The target is an SMI1/KNR4 family protein from Streptomyces.

Target sequence: MTLSDNEIEQPFQDAGFEVFGRFPASEPSATKAFNRVMNVAAKPIDKIPCDELDAVDKVNKAWVTRARNSGVLTGDGSFLAIGSLDYGWLRLRLTSAANIFALEQPDGDLLFIARSFSGHRVCAVSREGSEYWILEEEFLPGGS

Starting minibinder: MRRRSRRRRRFRRLLLLFALKRLWKMVREVVKSFLESTGGGNDDFIIEAAQHLMPRLVEKVVEAARRRREEERQ

Computed backbone of the complex, before any changes:
């Protein structure tokens, strides 16, 4: 279960993101963001069937659009993503080559949770059964 | 097979992230099944219990994993 920093970071590089390493501990913690996205109360803003012909393209585009509009992405495309829960936040920059689906597990599971530098906004992709969900969450000042 | 497997072609390193996602999914399915079997009694209580207990469990698991990660670095 415990992976080295490089083992956590390399998949994001392979997925086409620029990787800048671990971001300092800050609120919300990776665990808080994860729990918010996974909670029974979470409501996706978009659902894309996994068997849809262009699902990969739709999910990548939907996530980028929501991440820009919510402020998760900075002007230069920088953001934070969960590397693993025991690793914390990884600083990344979006590139034209980025593909969230390169992070897919061998069994098809997918979870990508991104946060703004301020910590107030989270935008995520999760595979839930036969659908990909796009989720947005907001954290109040102080990480609540 | 030992805890730290050496069968590289057959072994996949599980990210803590996906292990805990599975746990959350199982809890969500149990809550759903319970509510369906009780006919919707005090649904808010069961949902609220899951909403508060699961995050605490996840935090404990992550803390244990962070300690193990620190020990392995030393």
């Amino acid at each position: 279960m415990t992976l080295s920093d490089n083992e956590i970071e390399q998949p994001f590089q392979d997925a086409g993101f620029e990787v800048f390493g671990r971001f300092p501990a800050s609120e919300p913690s990776a665990t808080k963001a994860f729990n918010r996205v996974m909670n029974v109360a979470a409501k996706p803003i978009d659902k894309i069937p996994c068997d849809e012909l262009d699902a990969v393209d739709k999910v990548n585009k939907a996530w980028v659009t929501r991440a820009r509009n919510s402020g998760v992405l900075t002007g230069d495309g920088s953001f934070l993503a969960i590397g693993s829960l025991d690793y914390g936040w990884l600083r990344l920059r979006l590139t034209s080559a980025a593909n969230i689906f390169a992070l897919e597990q061998p069994d098809g599971d997918l979870l990508f949770i991104a946060r703004s530098f301020s910590g107030h906004r989270v935008c995520a992709v999760s595979r839930e059964g036969s659908e990909y969900w796009i989720l947005e969450e907001e954290f109040l000042p102080g990480g609540s | 097979m030992r805890r730290r497997s050496r069968r590289r072609r057959r072994f996949r390193r599980l990210l803590l992230l996906f292990a805990l996602k599975r746990l959350w999914k199982m809890v969500r399915e149990v809550v759903k099944s319970f509510l369906e079997s009780t006919g919707g009694g005090n649904d808010d209580f069961i949902i609220e219990a899951a909403q508060h207990l699961m995050p605490r469990l996840v935090e404990k698991v992550v803390e244990a994993a962070r300690r193990r990660r620190e020990e392995e670095r030393q």

None of these binders was made or tested, and all structures and binding effects are computed predictions.

Q: How does the starting design, the first parent, respond to M1L+S33R?

A: Its rank is essentially unchanged, and the parent stays. Binder positions 1, in a loop, and 33, in helix 1, make no lasting contact with the target before or after.

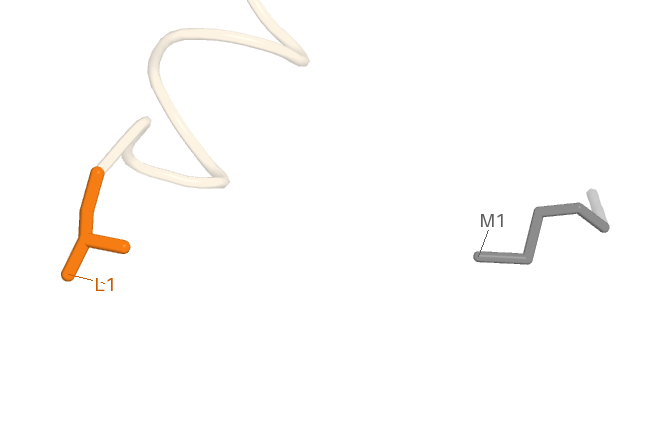
M1L, with no target residue near enough to draw; in close-ups the old side chain is gray, the new one orange and target residues blue. In every panel, a dashed line is a polar contact in that particular model; the description keeps to bonds found in a majority of the models.

Q: What does V62A+E72A do in helix 2?

A: The design scores level with the parent, which is kept. Alanine at 62 still meets target L85 and also touches T31, while position 72 lets go of target T2. Binder K21 loses hydrogen bonds to target S126 and the L110 backbone, without a net penalty.

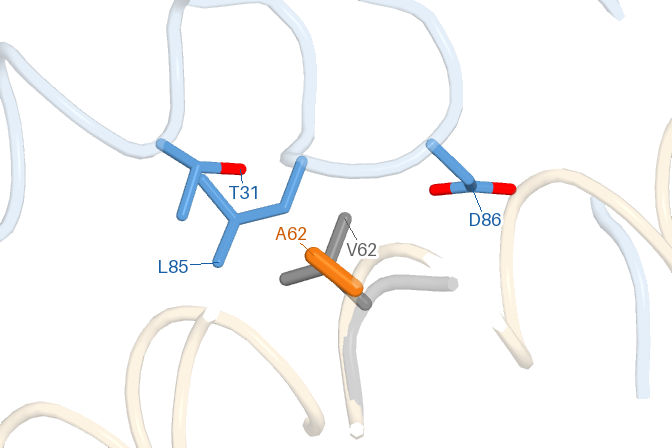
V62A with target T31, L85 and D86.

Q: How does R7K+V58T+R69K compare?

A: It is predicted to destabilize the complex greatly and is discarded. Position 7 stays off the target. Binder R69 formed salt bridges with target D5 and D86 and a hydrogen bond to the L3 backbone, whereas lysine only touches T2. Threonine at 58 gains a hydrogen bond to target N35 but places a polar group beside F34. Lost pairing or a poorer hydrophobic fit could be responsible.

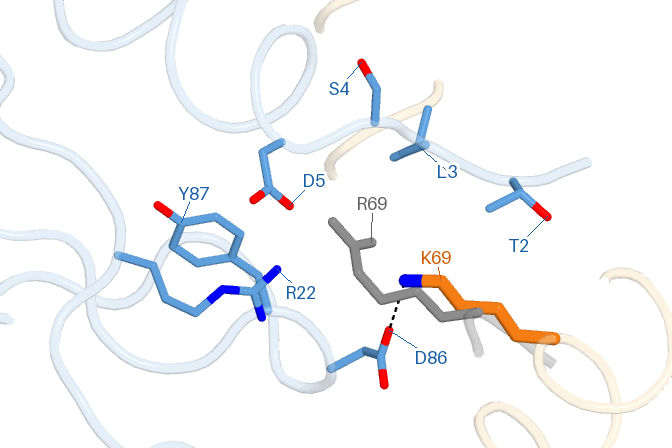
R69K with target L3, D5, D86 and their neighbors.

Q: What follows from F18Y+Q51N?

A: A predicted gain, making this design the parent. In helix 1, tyrosine keeps phenylalanine's contacts with target Q105, D109, L110 and L111 and adds a hydrogen bond to the L111 backbone. In helix 2, the shorter asparagine stays against target N39 and hydrogen-bonds to the V40 backbone. Both mutations supply a partner for the target's main chain, and either may account for the gain.

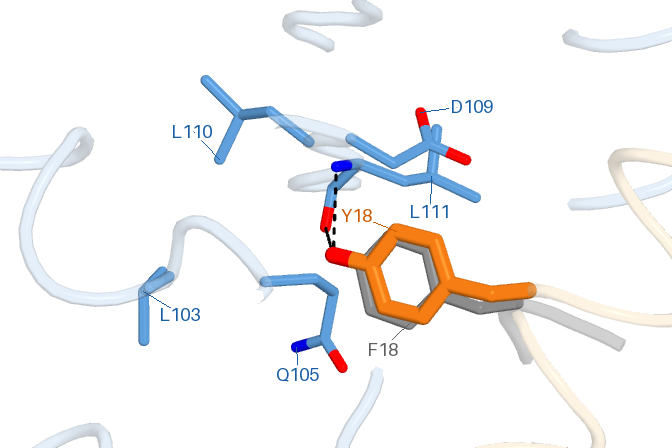
F18Y with target L103, Q105, D109, L110 and L111.

Q: What happens when R9L+L14R+P55D is added?

A: The design ranks better, and all three mutations pass into the new parent. Binder L14 only grazed target E7 and I8, but arginine hydrogen-bonds to the backbones of I82, G83 and L111, a job suited to its long reach and multiple donors. Position 9 remains off the target. Aspartate at 55 touches target N35 as proline did, and removing proline may steady helix 2. Their separate contributions are unknown.

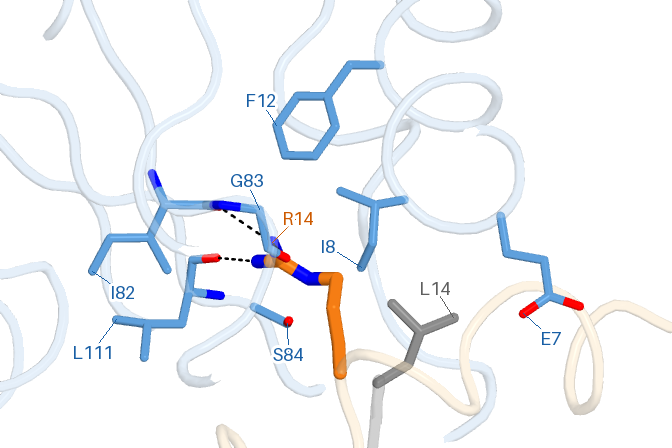
L14R with target E7, I8, I82, G83, L111 and nearby residues.

Q: Where does R14M+R28Y+N51H rank?

A: Far below the parent, so it is dropped. Methionine cannot donate arginine's hydrogen bonds and only brushes target G83 and Q105. Tyrosine at 28, in helix 1, still touches target V40 but gives up the E128 salt bridge and the bond to the M38 backbone. Histidine at 51 bonds to target N39 instead of the V40 backbone. These polar losses probably add up.

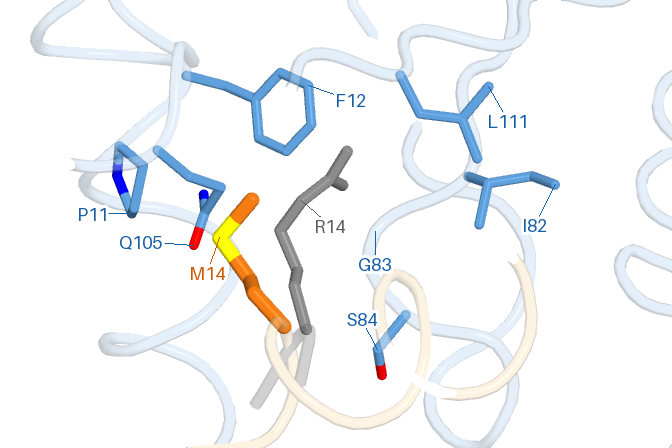
R14M with target I82, G83, Q105, L111 and nearby residues.

Q: What is the effect of R8I+Y18F+N51S?

A: A predicted loss, so the parent stays. Position 8 surrenders only a glancing contact with target P106. Phenylalanine keeps the ring contacts at 18 but lacks the bond to the target's L111 backbone, and serine at 51 bonds to N39 while leaving V40. Both backbone bonds gained with F18Y+Q51N disappear, a plausible cause.

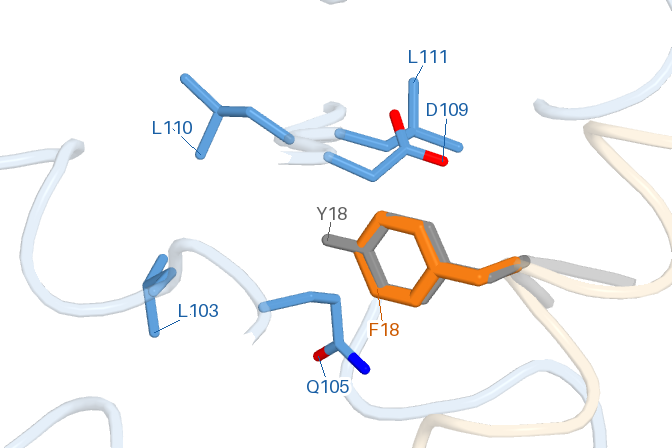
Y18F with target L103, Q105, D109, L110 and L111.

Q: How does S5E+R66K fare?

A: It scores about even and is not adopted. Binder loop position 5 engages the target with neither side chain. In helix 2, lysine at 66 rests against target D86, which arginine only skimmed, preserving positive charge near an acid.

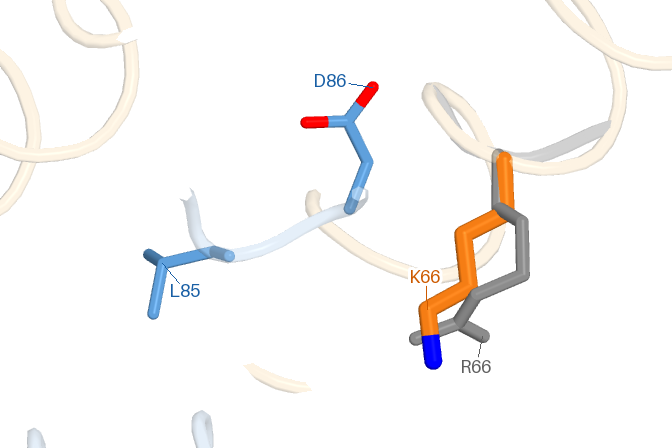
R66K with target L85 and D86.

Q: What comes of F11E+L17M in helix 1?

A: Neither gain nor loss is predicted, and the parent remains. Methionine, also hydrophobic, takes over leucine's contacts with target F34, L85 and L111. Glutamate at 11 abandons phenylalanine's contacts with target Q105 and P106, which therefore seem dispensable.

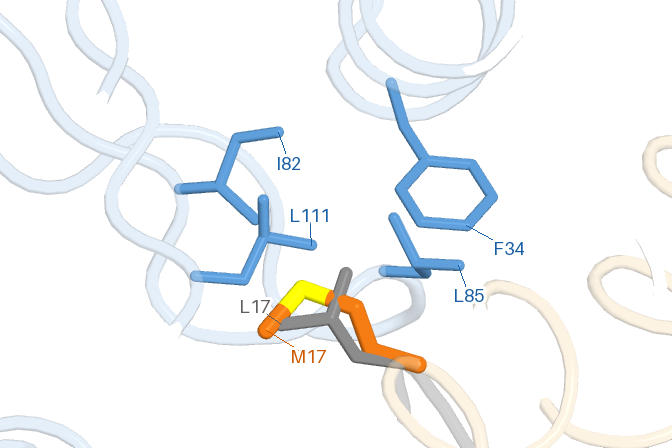
L17M with target F34, I82, L85 and L111.

Q: What does R7K+R66K+E71K do?

A: It ranks alongside the parent, which is retained. Binder K66 again lies against target D86. Positions 7 and 71 hold no persistent target contact, which probably explains why even the charge reversal at 71 is tolerated.

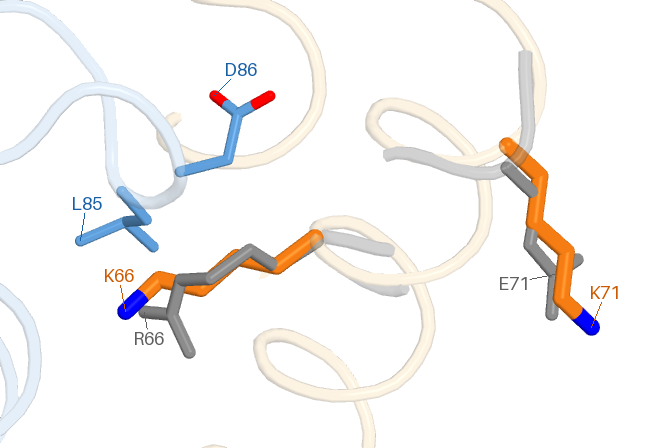
R66K and E71K with target L85 and D86.

Q: How does helix 1 take R13T+Y18T?

A: Predicted stability is about the same, and the parent is kept. Binder R13 had hydrogen bonds to target S4 and a salt bridge to D86, while threonine nestles against L3, I8 and P11. At 18, only the contact with target Q105 survives. New contacts, including a salt bridge from binder R6 to target D14, may compensate, but the tyrosine is evidently not essential here.

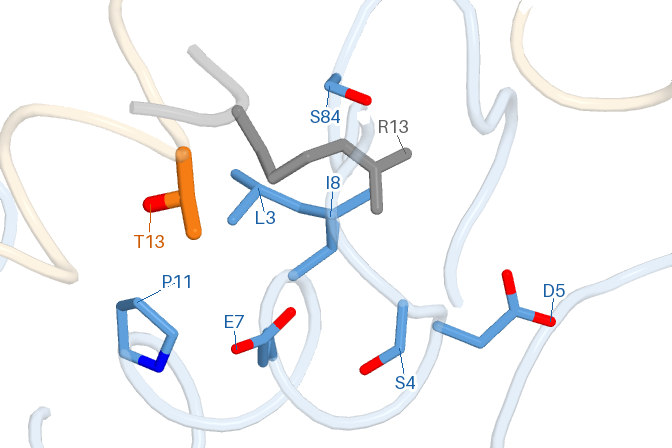
R13T with target L3, S4, I8, P11 and nearby residues.

Q: What is the result of R7N+N51H?

A: The design is inferior by the score and is set aside. Histidine touches target N35 and bonds to N39, but loses both the contact and the backbone bond with V40. Since binder position 7 stays clear of the target, the replacement of N51 is the likelier cause.

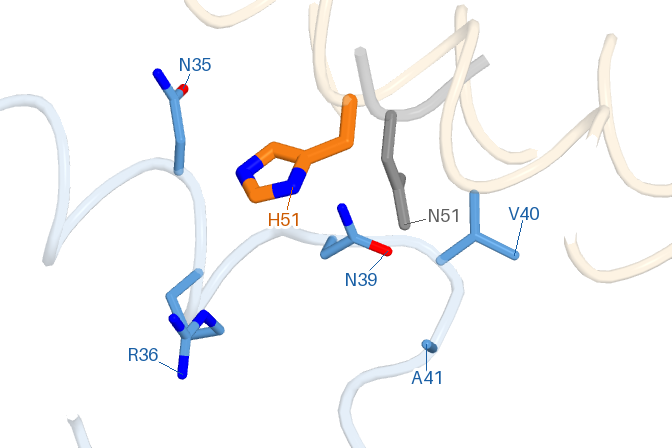
N51H with target N35, R36, N39, V40 and A41.

Q: How does L17M+R66K+R69K compare?

A: It ties with the parent, which stays. Binder M17 preserves the hydrophobic contacts and K66 touches target D86. Lysine at 69 loses a hydrogen bond to target S4 but keeps the D86 salt bridge. With R7K and R69K each now tolerated, suspicion for the earlier large loss shifts toward V58T, although the parent was different then.

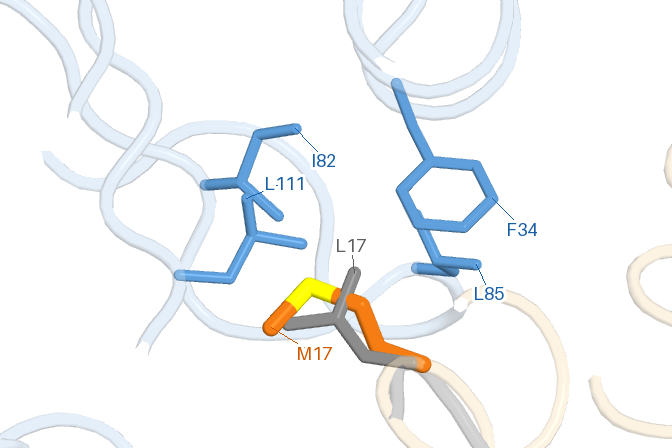
L17M with target F34, I82, L85 and L111.

Q: What about R10K+R14N+L15Y in helix 1?

A: The rank hardly moves, and the mutations are left behind. Position 10 loses its salt bridge to target D14, and 15 its faint contact with Q105. Asparagine at 14 touches target S84 and retains the bond to the G83 backbone. A shorter donor may thus suffice here, offering something methionine could not.

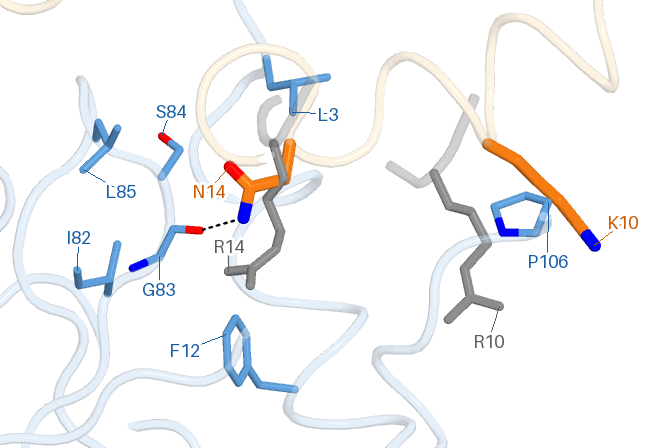
R14N and R10K with target I82, G83, S84 and nearby residues.

Q: What does R8A+R10A change?

A: Little by the score, so the parent stands. Position 8 no longer brushes target P106, and alanine at 10 touches P11 instead of pairing with D14. That salt bridge has now been lost twice without a net cost, suggesting it contributes little.

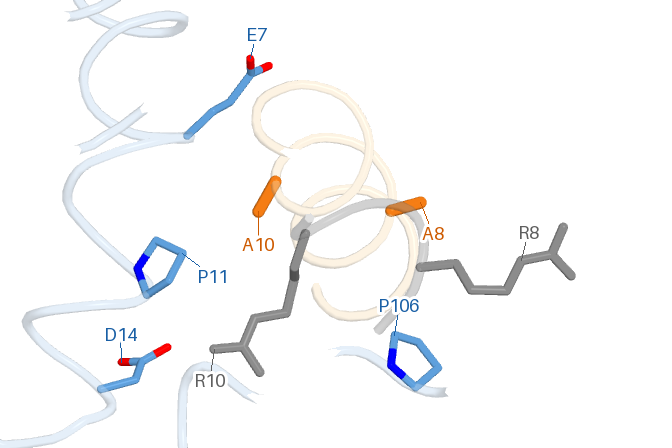
R10A and R8A with target E7, P11, D14 and P106.

Q: How does Y18L+N51H+V58F score?

A: Far below the parent, and it is discarded. Leucine at 18 touches only target D109, and histidine at 51 lies against N35, R36 and N39, again without the V40 bond. Phenylalanine at 58 keeps valine's partners, target F34 and N35, but may be too bulky. Since threonine was tolerated at 18, losing the ring alone is unlikely to explain so large a drop.

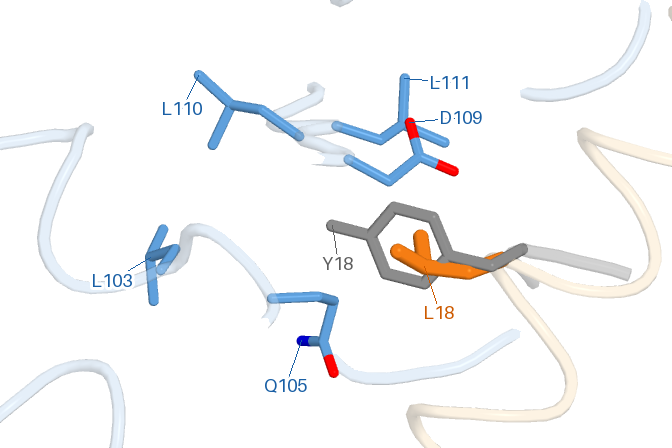
Y18L with target L103, Q105, D109, L110 and L111.

Q: What follows from R7L+L17K?

A: No clear change is predicted, and the parent carries on. Position 7 is still out of contact. Lysine's hydrocarbon stem maintains contact with target F34, L85 and L111, and the residue also bonds to the L111 backbone. Binder R14 loses its backbone bonds, so K17 may be taking over part of that role.

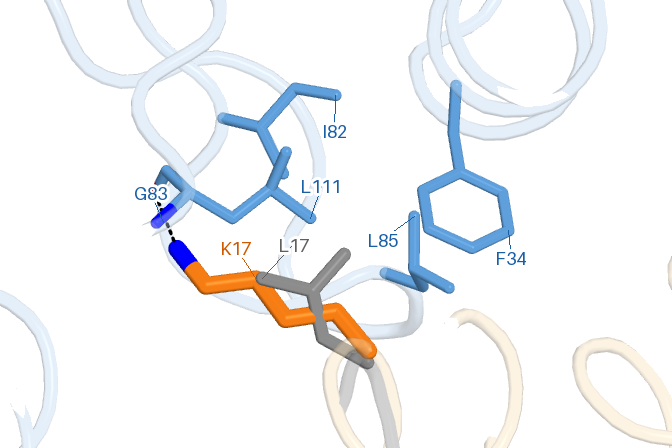
L17K with target F34, I82, G83, L85 and L111.

Q: What is the effect of R13S+W24F in helix 1?

A: The design ranks worse and is not kept. Serine at 13 trades the links to target S4 and D86 for a bond to the E7 backbone. Phenylalanine at 24 still covers target F34, N35 and M38, but loses tryptophan's N39 contact and, lacking a ring NH, its hydrogen bond to N35. As R13 was replaceable earlier, W24F is the stronger suspect.

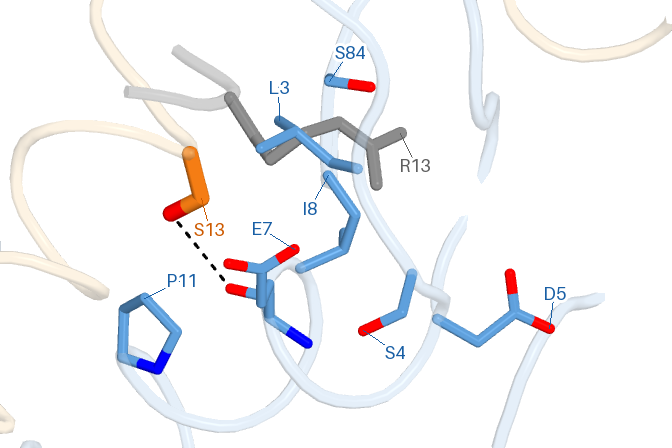
R13S with target S4, E7, I8 and nearby residues.

Q: How does L20Y+W24N fare in the same helix?

A: It brings a large predicted loss, and the parent stays. Tyrosine at 20 adds target L85 to leucine's contact with F34. Asparagine at 24 touches target M38 and bonds to its backbone, but leaves F34, N35 and N39. Binder K21 also loses its contact with target F34 and its bonds to L110 and S126. Removing the large ring probably matters, though crowding by tyrosine cannot be excluded.

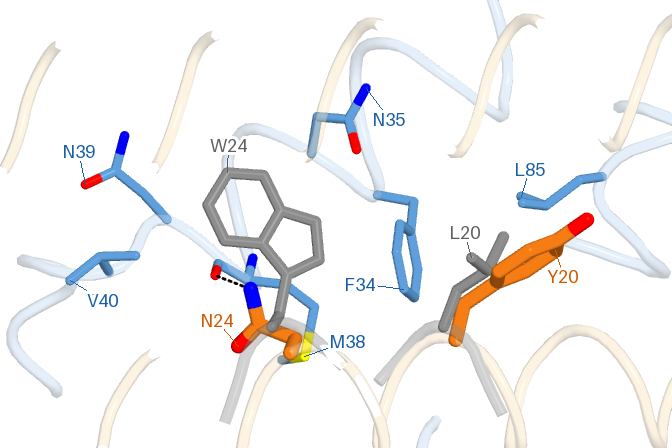
W24N and L20Y with target F34, N35, M38, N39, V40 and L85.

The best design overall carries R9L+L14R+F18Y+Q51N+P55D and ranks above the start, with a confidently predicted interface.

Its sequence: MRRRSRRRLRFRRRLLLYALKRLWKMVREVVKSFLESTGGGNDDFIIEAANHLMDRLVEKVVEAARRRREEERQ

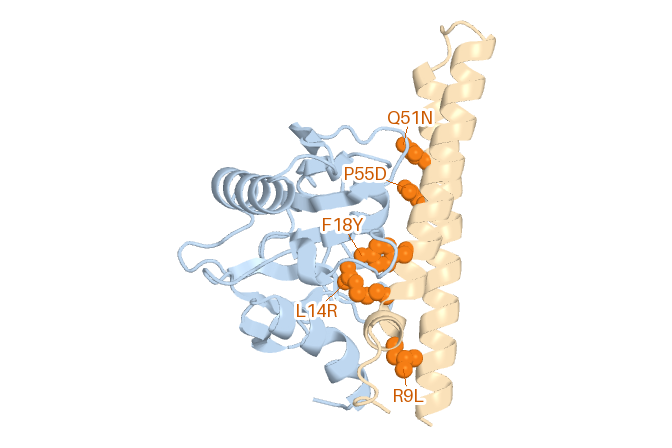
The final complex, with the target pale blue, the binder pale orange and side chains that differ from the start as orange spheres.

The predictions favor a binder that covers the target's hydrophobic F34, M38, L85 and L111 while hydrogen-bonding to nearby backbone. The best-supported choices are asparagine at binder position 51, bonded to target V40, and tryptophan at 24, spanning target F34 to N39. Every design that replaced N51 or W24 ranked worse, though always with other mutations present.

Binder position 14 appears to suit a hydrogen-bond donor near target G83, and 17 a long aliphatic stem. Tyrosine at 18 offers a bond to target L111 but is not indispensable. Binder K21 and R28 pair with target D109 and E128, although K21 was never mutated and R28 only once, in combination. Valine is the safest choice at 58, where both polar and bulky replacements accompanied large predicted losses.

The predictions argue against shrinking W24, putting histidine or serine at 51, or stripping the donors from 14 and 28 together. Mutations near the binder's ends offer little predicted benefit.